Substitutions in a nanobody against an Actinomycetota aldehyde-activating protein

Target, the aldehyde-activating protein (possibly one domain of it): MSEHHEGGCLCGGVRYRVNGPLRDITTCHCGECRRTHGGAAPYTACPDDQLELLADVGLAWIESPHSTTNAVRGFCANCGSSLFWKAPDRDYTAIAAGSVDEPSGLHSVDHIWWDARADWEVPDGLPTGGTGTSATE

Starting nanobody, numbered sequentially along the chain: QVQLQESGGGLVQAGGSLRLSCAASGNTDSIIRMGWYRQAPGKEREFVAGILRGGTNYADSVKGRFTISRDNAKNTVYLQMNSLKPEDTAVYYCAAISSERIRAYWGQGTQVTVSS

The predicted pose of the binder on its target:
């Protein structure tokens, strides 16, 4: 069977479809993710050419600049849901895992930027990476 | 769709200057952000500079030497490169992110060669 996924923001104004598999979940603890999401952020991803917007009412974009890339973050301006992270030098789009409709079939598999984690985080036993590029890598 | 066309590359001596241009055409209203990347022979493509609605950011290796700017009326982004070094030798690519399909568009690149 062909794998596909759908998801969207809280209010339903932004909806998407992924025509293929999603990557298992990496949780990012970098400072930008923590302030964007109110904590460490679980991300999945798919190739750019498999991501389709079904509705984009309220979809807005903000800068996510880093010294190593020129990324943007997509979110719904109406309900505040964070949805996408995209950099030009990646052939994939990262997707906020909480926006994927269940059942997803996905599993949390690792953490990145672990050394930047909030002082209230409790380890869950999954593999951790230190200072990497942001989670969406 | 968005099309990007770079110009302004060439050969320059160390310490010299060049100005690159990237003209955008097509569905330019969908462009969220534009910027420059570069790739030296045998190396990975790396970020140089980006611009969004008057906001700019730079790679550490070029900060203070390169300036990115935008002419909104012409849908054109510029990279002013001063105090050029041999290490700046690369193919320079313009890139844009479009909201239409959440994807990047790339120019074909323009060669910059800095001789010592």
């Amino acid at each position: 069977m062909s794998e596909h996924h759908e998801g969207g923001c809280l209010c339903g104004g932004v909806r998407y479809r992924v025509n293929g598999p999603l990557r298992d979940i990496t949780t990012c603890h970098c400072g930008e993710c923590r302030r964007t999401h109110g904590g460490a952020a679980p991300y999945t991803a798919c190739p750019d050419d498999q991501l389709e917007l079904l509705a984009d009412v309220g979809l807005a974009w903000i800068e996510s600049p880093h010294s190593t890339t020129n990324a943007v973050r997509g979110f719904c301006a109406n309900c505040g849901s964070s949805l996408f992270w995209k950099a030009p030098d990646r052939d994939y789009t990262a997707i906020a895992a909480g926006s994927v409709d269940e059942p997803s079939g996905l599993h949390s598999v690792d953490h990145i930027w672990w050394d930047a984690r909030a002082d209230w985080e409790v380890p869950d036993g999954l593999p951790t990476g230190g200072t990497g590029t942001s989670a969406t890598e | 769709q968005v099309q990007l066309q770079e110009s302004g590359g060439g050969l320059v001596q160390a310490g010299g200057s060049l100005r690159l241009s990237c003209a955008a055409s097509g569905n330019t209203d969908s462009i969220i952000r534009m910027g420059w990347y570069r790739q030296a022979p045998g190396k990975e493509r790396e970020f140089v500079a980006g611009i969004l609605r008057g906001g700019t950011n730079y790679a550490d290796s070029v900060k203070g030497r390169f300036t990115i700017s935008r002419d909104n009326a012409k849908n054109t982004v510029y990279l002013q490169m001063n105090s050029l070094k041999p290490e700046d030798t690369a193919v320079y690519y313009c890139a844009a992110i479009s909201s239409e399909r959440i994807r990047a568009y790339w120019g074909q690149g323009t060669q910059v060669t800095v001789s010592s």

All structures and outcomes here were computed, so each verdict reflects a prediction about the interface and not a laboratory measurement.

1. G50->Y, in CDR2, was predicted to be very harmful. The glycine had only grazed target N70, and the mutant could not be placed reliably on the target. The surroundings of position 50 in this parent sequence may have been unable to accommodate an aromatic ring, but no modelled contacts were available to show it.

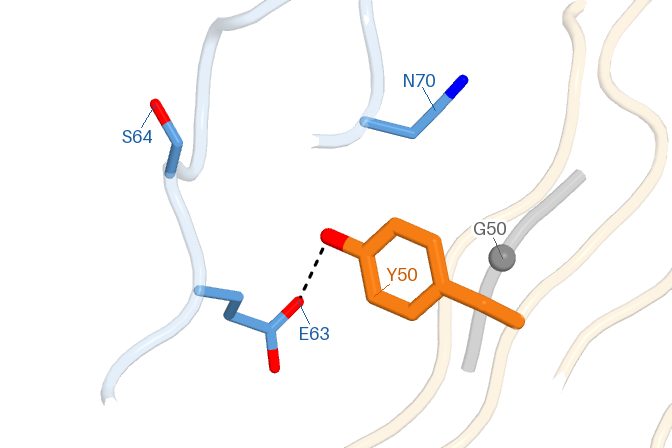
G50->Y near target E63, S64 and N70, with the old side chain in gray, the new one in orange and target residues in blue. Each close-up shows one of several predicted models, with close polar atoms joined by dashes; the discussion ignores those that don't recur across predictions.

2. A104->S, in CDR3, made no appreciable difference in silico. Serine kept the alanine's contact with target P88 and added a hydrogen bond to that residue's backbone, while binder R103 reached target D48. The new bond may only have repaid the cost of taking a hydroxyl out of water. The starting nanobody remained the parent sequence.

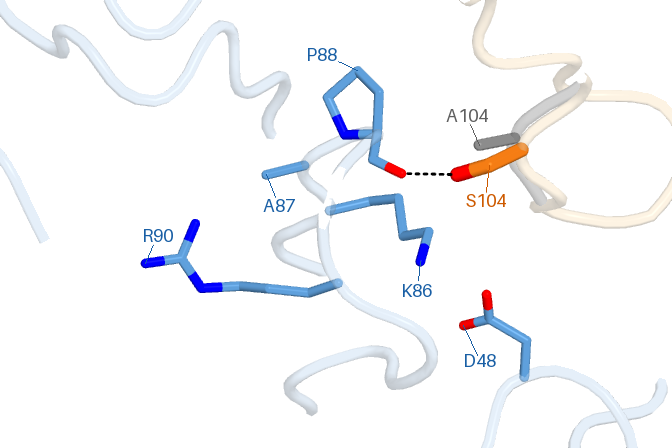
A104->S beside target K86, A87 and P88.

3. L52->I in CDR2, together with E100->S in CDR3, weakened predicted binding. L52 had rested against target E63, whereas E100 had only brushed target L53. No dependable binding geometry emerged for the mutant, so the loss could not be traced to either substitution, and both were dropped.

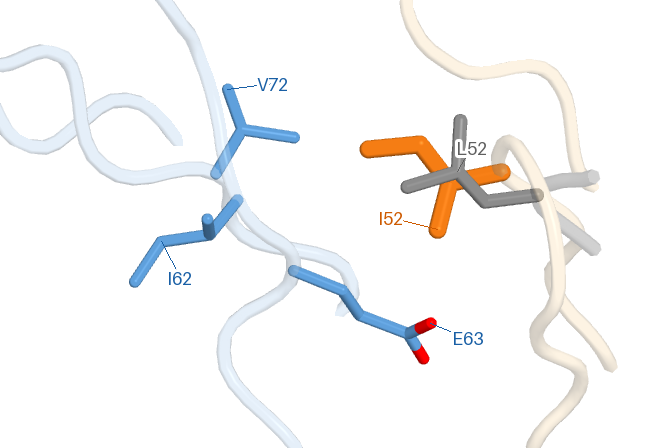
L52->I near target I62, E63 and V72.

4. With I97->M in CDR3, the nanobody underperformed badly in silico. The isoleucine had lain against target V72, K86, A87 and P88, where strands meet a loop, and the mutant had no convincing pose. Methionine is also hydrophobic, but it is longer, unbranched and more flexible, which suggested that this site depended on shape as well as nonpolar character.

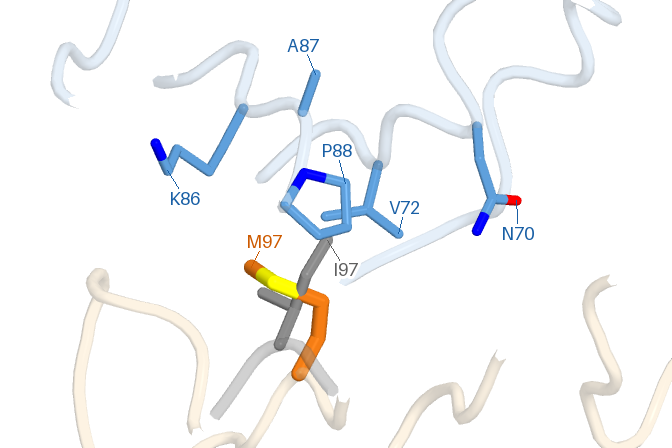
I97->M among target V72, K86, A87 and P88.

5. R33->W in CDR1, G55->R in CDR2 and R101->D in CDR3 together gave much stronger predicted binding. R33 had made a salt bridge with target E63 and a hydrogen bond to N70. Tryptophan gave these up, kept the contact with target V72 and reached P88, nonpolar partners well suited to an indole ring. R55 stayed at the fringe of target E63, and position 101 had no lasting contact before or after. Binder L52 gained target I62 and V72, and binder R53 bonded to the backbone of target W61, while binder I32 lost V72 and binder F47 lost T68 and T69. The tryptophan was a plausible contributor, but no substitution was isolated. All three entered the parent sequence.

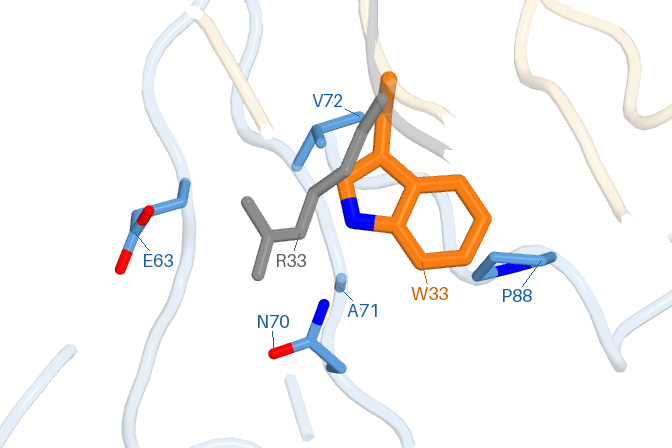
R33->W with target E63, N70, V72 and P88.

6. The CDR3 pair I97->V and S99->Y was predicted to be very harmful. In the parent sequence, I97 touched target V72, K86 and P88, and S99 sat against target W61. The mutant did not settle into a credible complex. Valine might have underfilled the first site, or tyrosine crowded the second, and the result could not distinguish these possibilities.

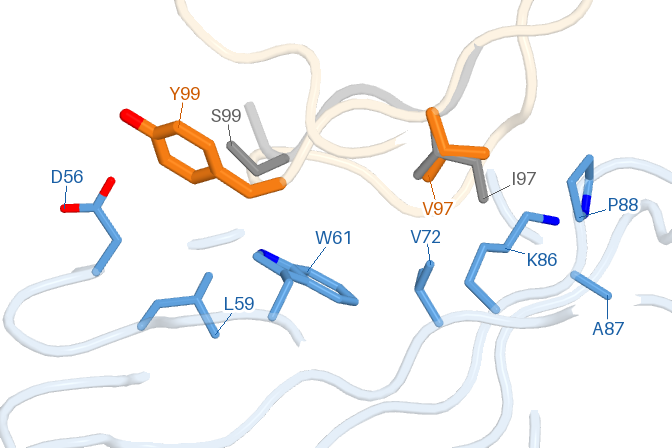
I97->V and S99->Y laid onto the earlier design's pose, near target W61, V72, K86 and P88.

7. R53->I, in CDR2, underperformed the parent sequence in silico. The arginine had hydrogen-bonded to the backbone of target W61, whereas isoleucine found no steady partner. A hydrocarbon side chain cannot form such a bond, which may have contributed to the loss. A new bond from framework W106 to the backbone of target P88 evidently did not compensate.

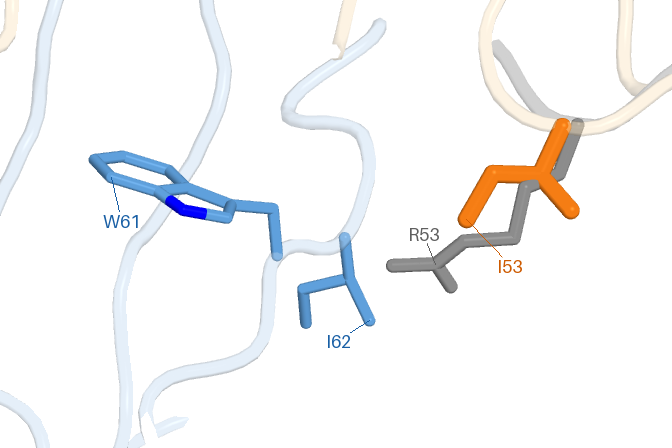
R53->I next to target W61 and I62.

8. Predicted binding was weaker with G50->T and R53->Q in CDR2 plus R103->K in CDR3. Threonine merely skimmed target E63, much as glycine had skimmed N70, and glutamine replaced the bond to target W61 with a marginal contact. Lysine kept the positive charge beside the target's acidic helix, touching D48 as well as D49. Binder W106 again bonded to the backbone of target P88, and binder L52 lost target V72. Removing R53 had already been unfavorable alone, so it was a reasonable suspect, though the other substitutions were not cleared.

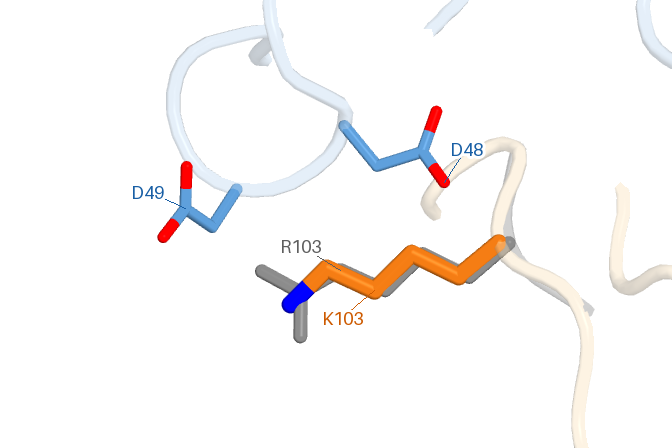
R103->K beside target D48 and D49.

9. G50->Y, now made in the parent sequence from mutant 5, was predicted to be helpful. Where glycine had hardly reached target N70, tyrosine lay against both N70 and E63 and hydrogen-bonded to E63. Binder R55 also closed in on E63, although binder R53 lost its bond to target W61, which was therefore not indispensable. The same substitution had been very harmful in mutant 1, so its effect depended on the background. One possible explanation was that R33 had originally occupied E63 and N70, and its replacement left them available. Y50 was carried forward.

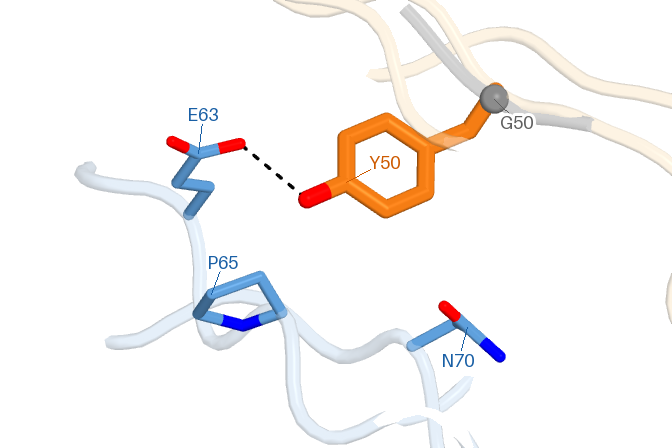
G50->Y with target E63, P65 and N70.

10. Combining I32->K in CDR1 with R103->T in CDR3 made predicted binding much weaker. I32 had leaned on target W61, and R103 on target D48 and D49; the mutant yielded no trustworthy pose. The pair put a charge in place of a hydrophobic contact and removed a positive charge from beside the aspartates. Either could have been costly.

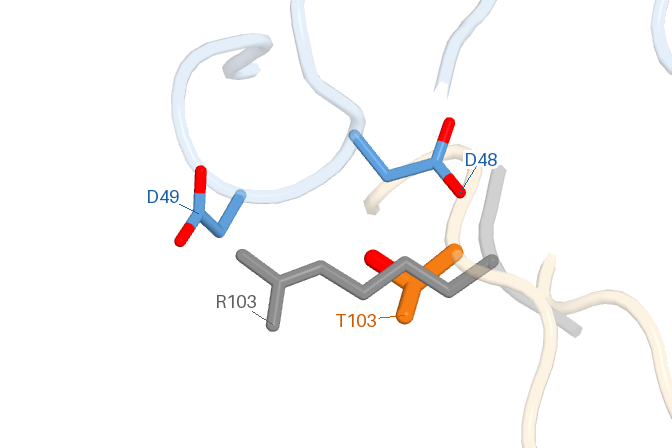
R103->T near target D48 and D49.

11. The CDR2 mutant carrying L52->I and N57->Y underperformed in silico. Isoleucine kept the leucine's contact with target E63 but lost V72. Tyrosine gave up the asparagine's hydrogen bond to target N70, instead bonding to E63 and touching P65, while binder Y50 lost its own bond to E63. The tyrosines may have competed for one carboxylate, so that the new bond simply displaced an old one. Neither substitution was isolated, and neither was kept.

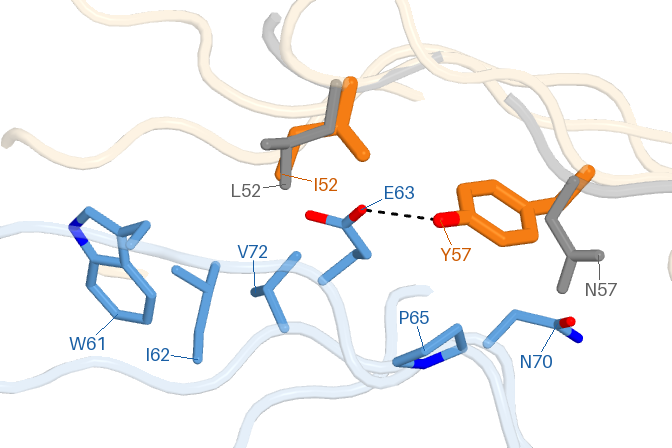
L52->I and N57->Y around target E63, P65, N70 and V72.

12. S98->A, in CDR3, was predicted to be harmless but brought no gain. Neither residue made a persistent target contact, consistent with a hydroxyl that mattered little to the interface. Binder I32 regained target V72 and binder R53 recovered its bond to the backbone of target W61, without shifting the outcome. The parent sequence kept S98.

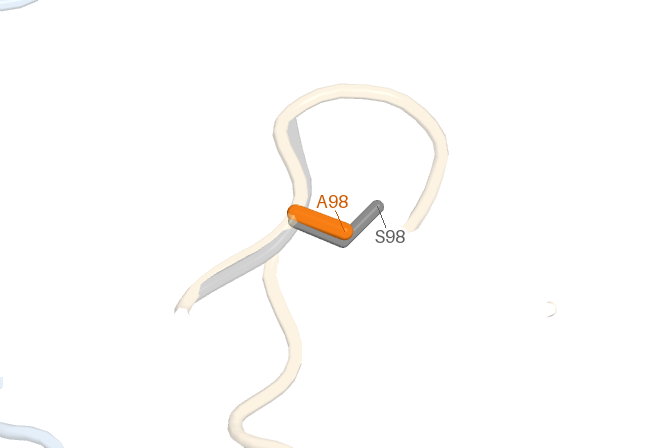
S98->A, with no target residue close enough to be drawn.

13. I32->V and W33->Q in CDR1, with N57->S in CDR2, were predicted to be very harmful as a set. Valine still touched target W61. Glutamine kept target V72 and made hydrogen bonds to N70, including its backbone, but lost the tryptophan's contact with P88. Serine lost the asparagine's bond to target N70; framework Y37 gained one, and binder L52 slipped off target V72. The added polar contacts apparently could not make up for the lost packing, although the blame could not be placed on one substitution.

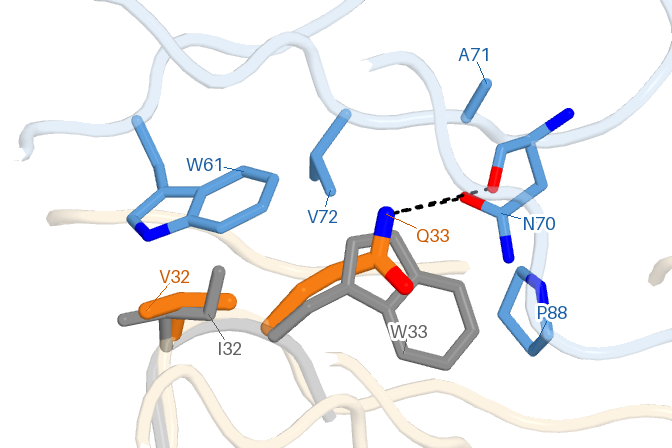
W33->Q and I32->V with target W61, N70, V72 and P88.

14. Shortening a CDR3 side chain by I102->V weakened predicted binding. Isoleucine had nestled among L51, L53, W61, F84 and K86 on the target's strands. Valine retained the leucines and W61 but no longer reached F84 or K86. With just one carbon removed, the likely cause was incomplete filling of this largely hydrophobic site.

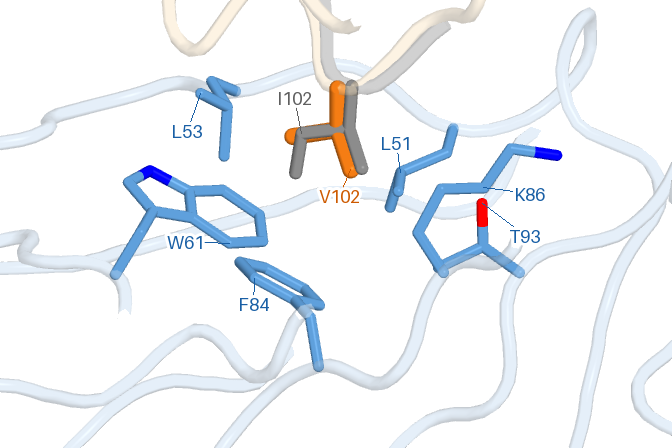
I102->V among target L51, L53, W61, F84 and K86.

15. W33->Y in CDR1 combined with I102->V underperformed the parent sequence by a wide margin in silico. Valine again lost target F84 and K86, and binder R53 regained its bond to target W61. Tyrosine touched target V72 and P88, just as tryptophan had. Since I102->V alone had cost less, W33->Y appeared to add a penalty that the contacts did not explain; perhaps the smaller ring covered the same residues less fully.

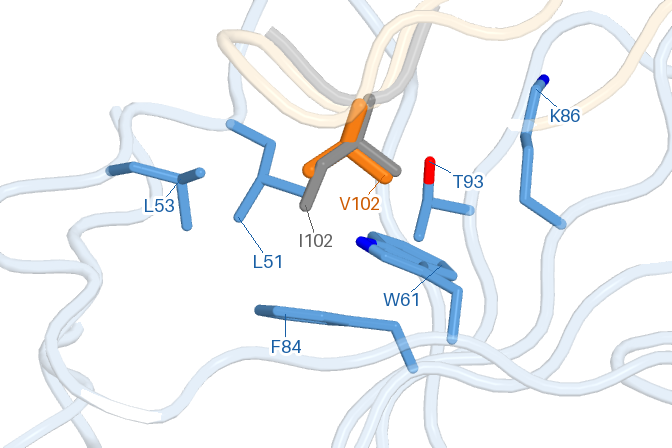
I102->V with target L51, L53, W61, F84 and K86.

16. Predicted binding fell sharply with A104->P in CDR3. Proline kept the alanine's contact with target P88 and added K86, so lost contacts were not the explanation. It restricts the backbone and lacks an amide hydrogen, and may have strained the end of the loop that carries I102.

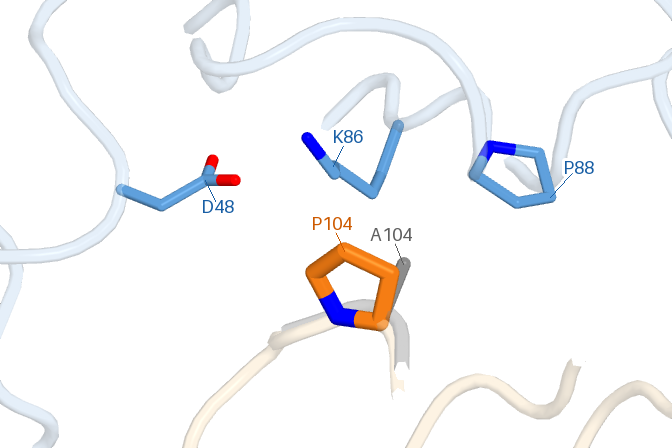
A104->P near target D48, K86 and P88.

17. G54->D in CDR2 together with A104->S outperformed the parent sequence in silico. Position 54 had no steady target contact as either glycine or aspartate. Serine again kept the contact with target P88 and added a hydrogen bond to its backbone. Binder R53 bonded to the backbone of target W61, while binder W106 lost P88. A104->S had been neutral in the starting nanobody, so the gain could have come from the changed background, an indirect effect of D54, or both. Both substitutions were retained.

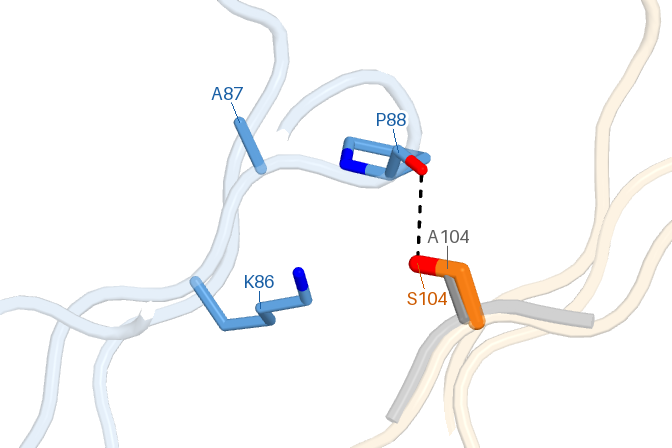
A104->S beside target K86, A87 and P88.

Mutant 17 was the best design overall. It carried R33->W, G50->Y, G54->D, G55->R, R101->D and A104->S, had a confidently modelled interface, and far outperformed the starting nanobody in silico.

Final nanobody: QVQLQESGGGLVQAGGSLRLSCAASGNTDSIIWMGWYRQAPGKEREFVAYILRDRTNYADSVKGRFTISRDNAKNTVYLQMNSLKPEDTAVYYCAAISSEDIRSYWGQGTQVTVSS

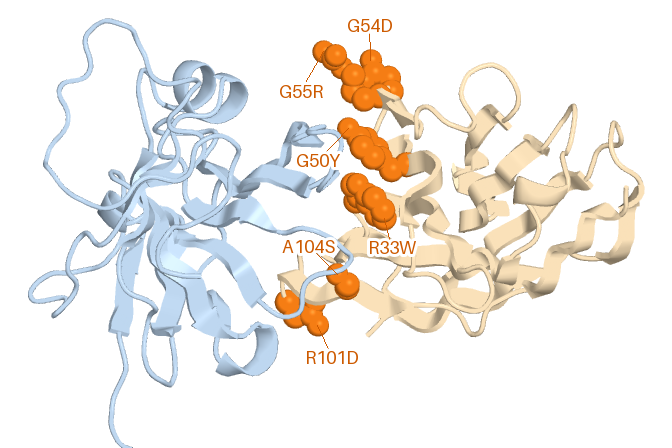
The final complex, with the target in pale blue, the binder in pale orange and side chains that differ from the start as orange spheres.

For this target, the predictions favored closely fitted hydrophobic side chains with polar partners around them. The clearest preferences were isoleucine at binder position 102, filling the site formed by target L51, L53, W61, F84 and K86, and isoleucine at 97, against target V72, K86 and P88. Tryptophan appeared best at 33, spanning target V72 and P88. The best design also kept I32 and S99 against target W61 and L52 against target E63 and V72, with framework Y37, F47 and W106 along the target's N70, P88 and D89.

Among the polar contacts, the predictions favored tyrosine at binder position 50 to bond with target E63, though only in the background containing W33, R55 and D101, and arginine at 53 near the backbone of target W61. With less direct support, they favored R55 in a salt bridge with target E63, N57 bonding to target N70, a positive residue at 103 beside target D49, and alanine or serine at 104 against target P88. They argued against methionine at 97, valine at 102, isoleucine at 53 and proline at 104, and, more tentatively, against a smaller residue at 33 or another tyrosine competing for target E63.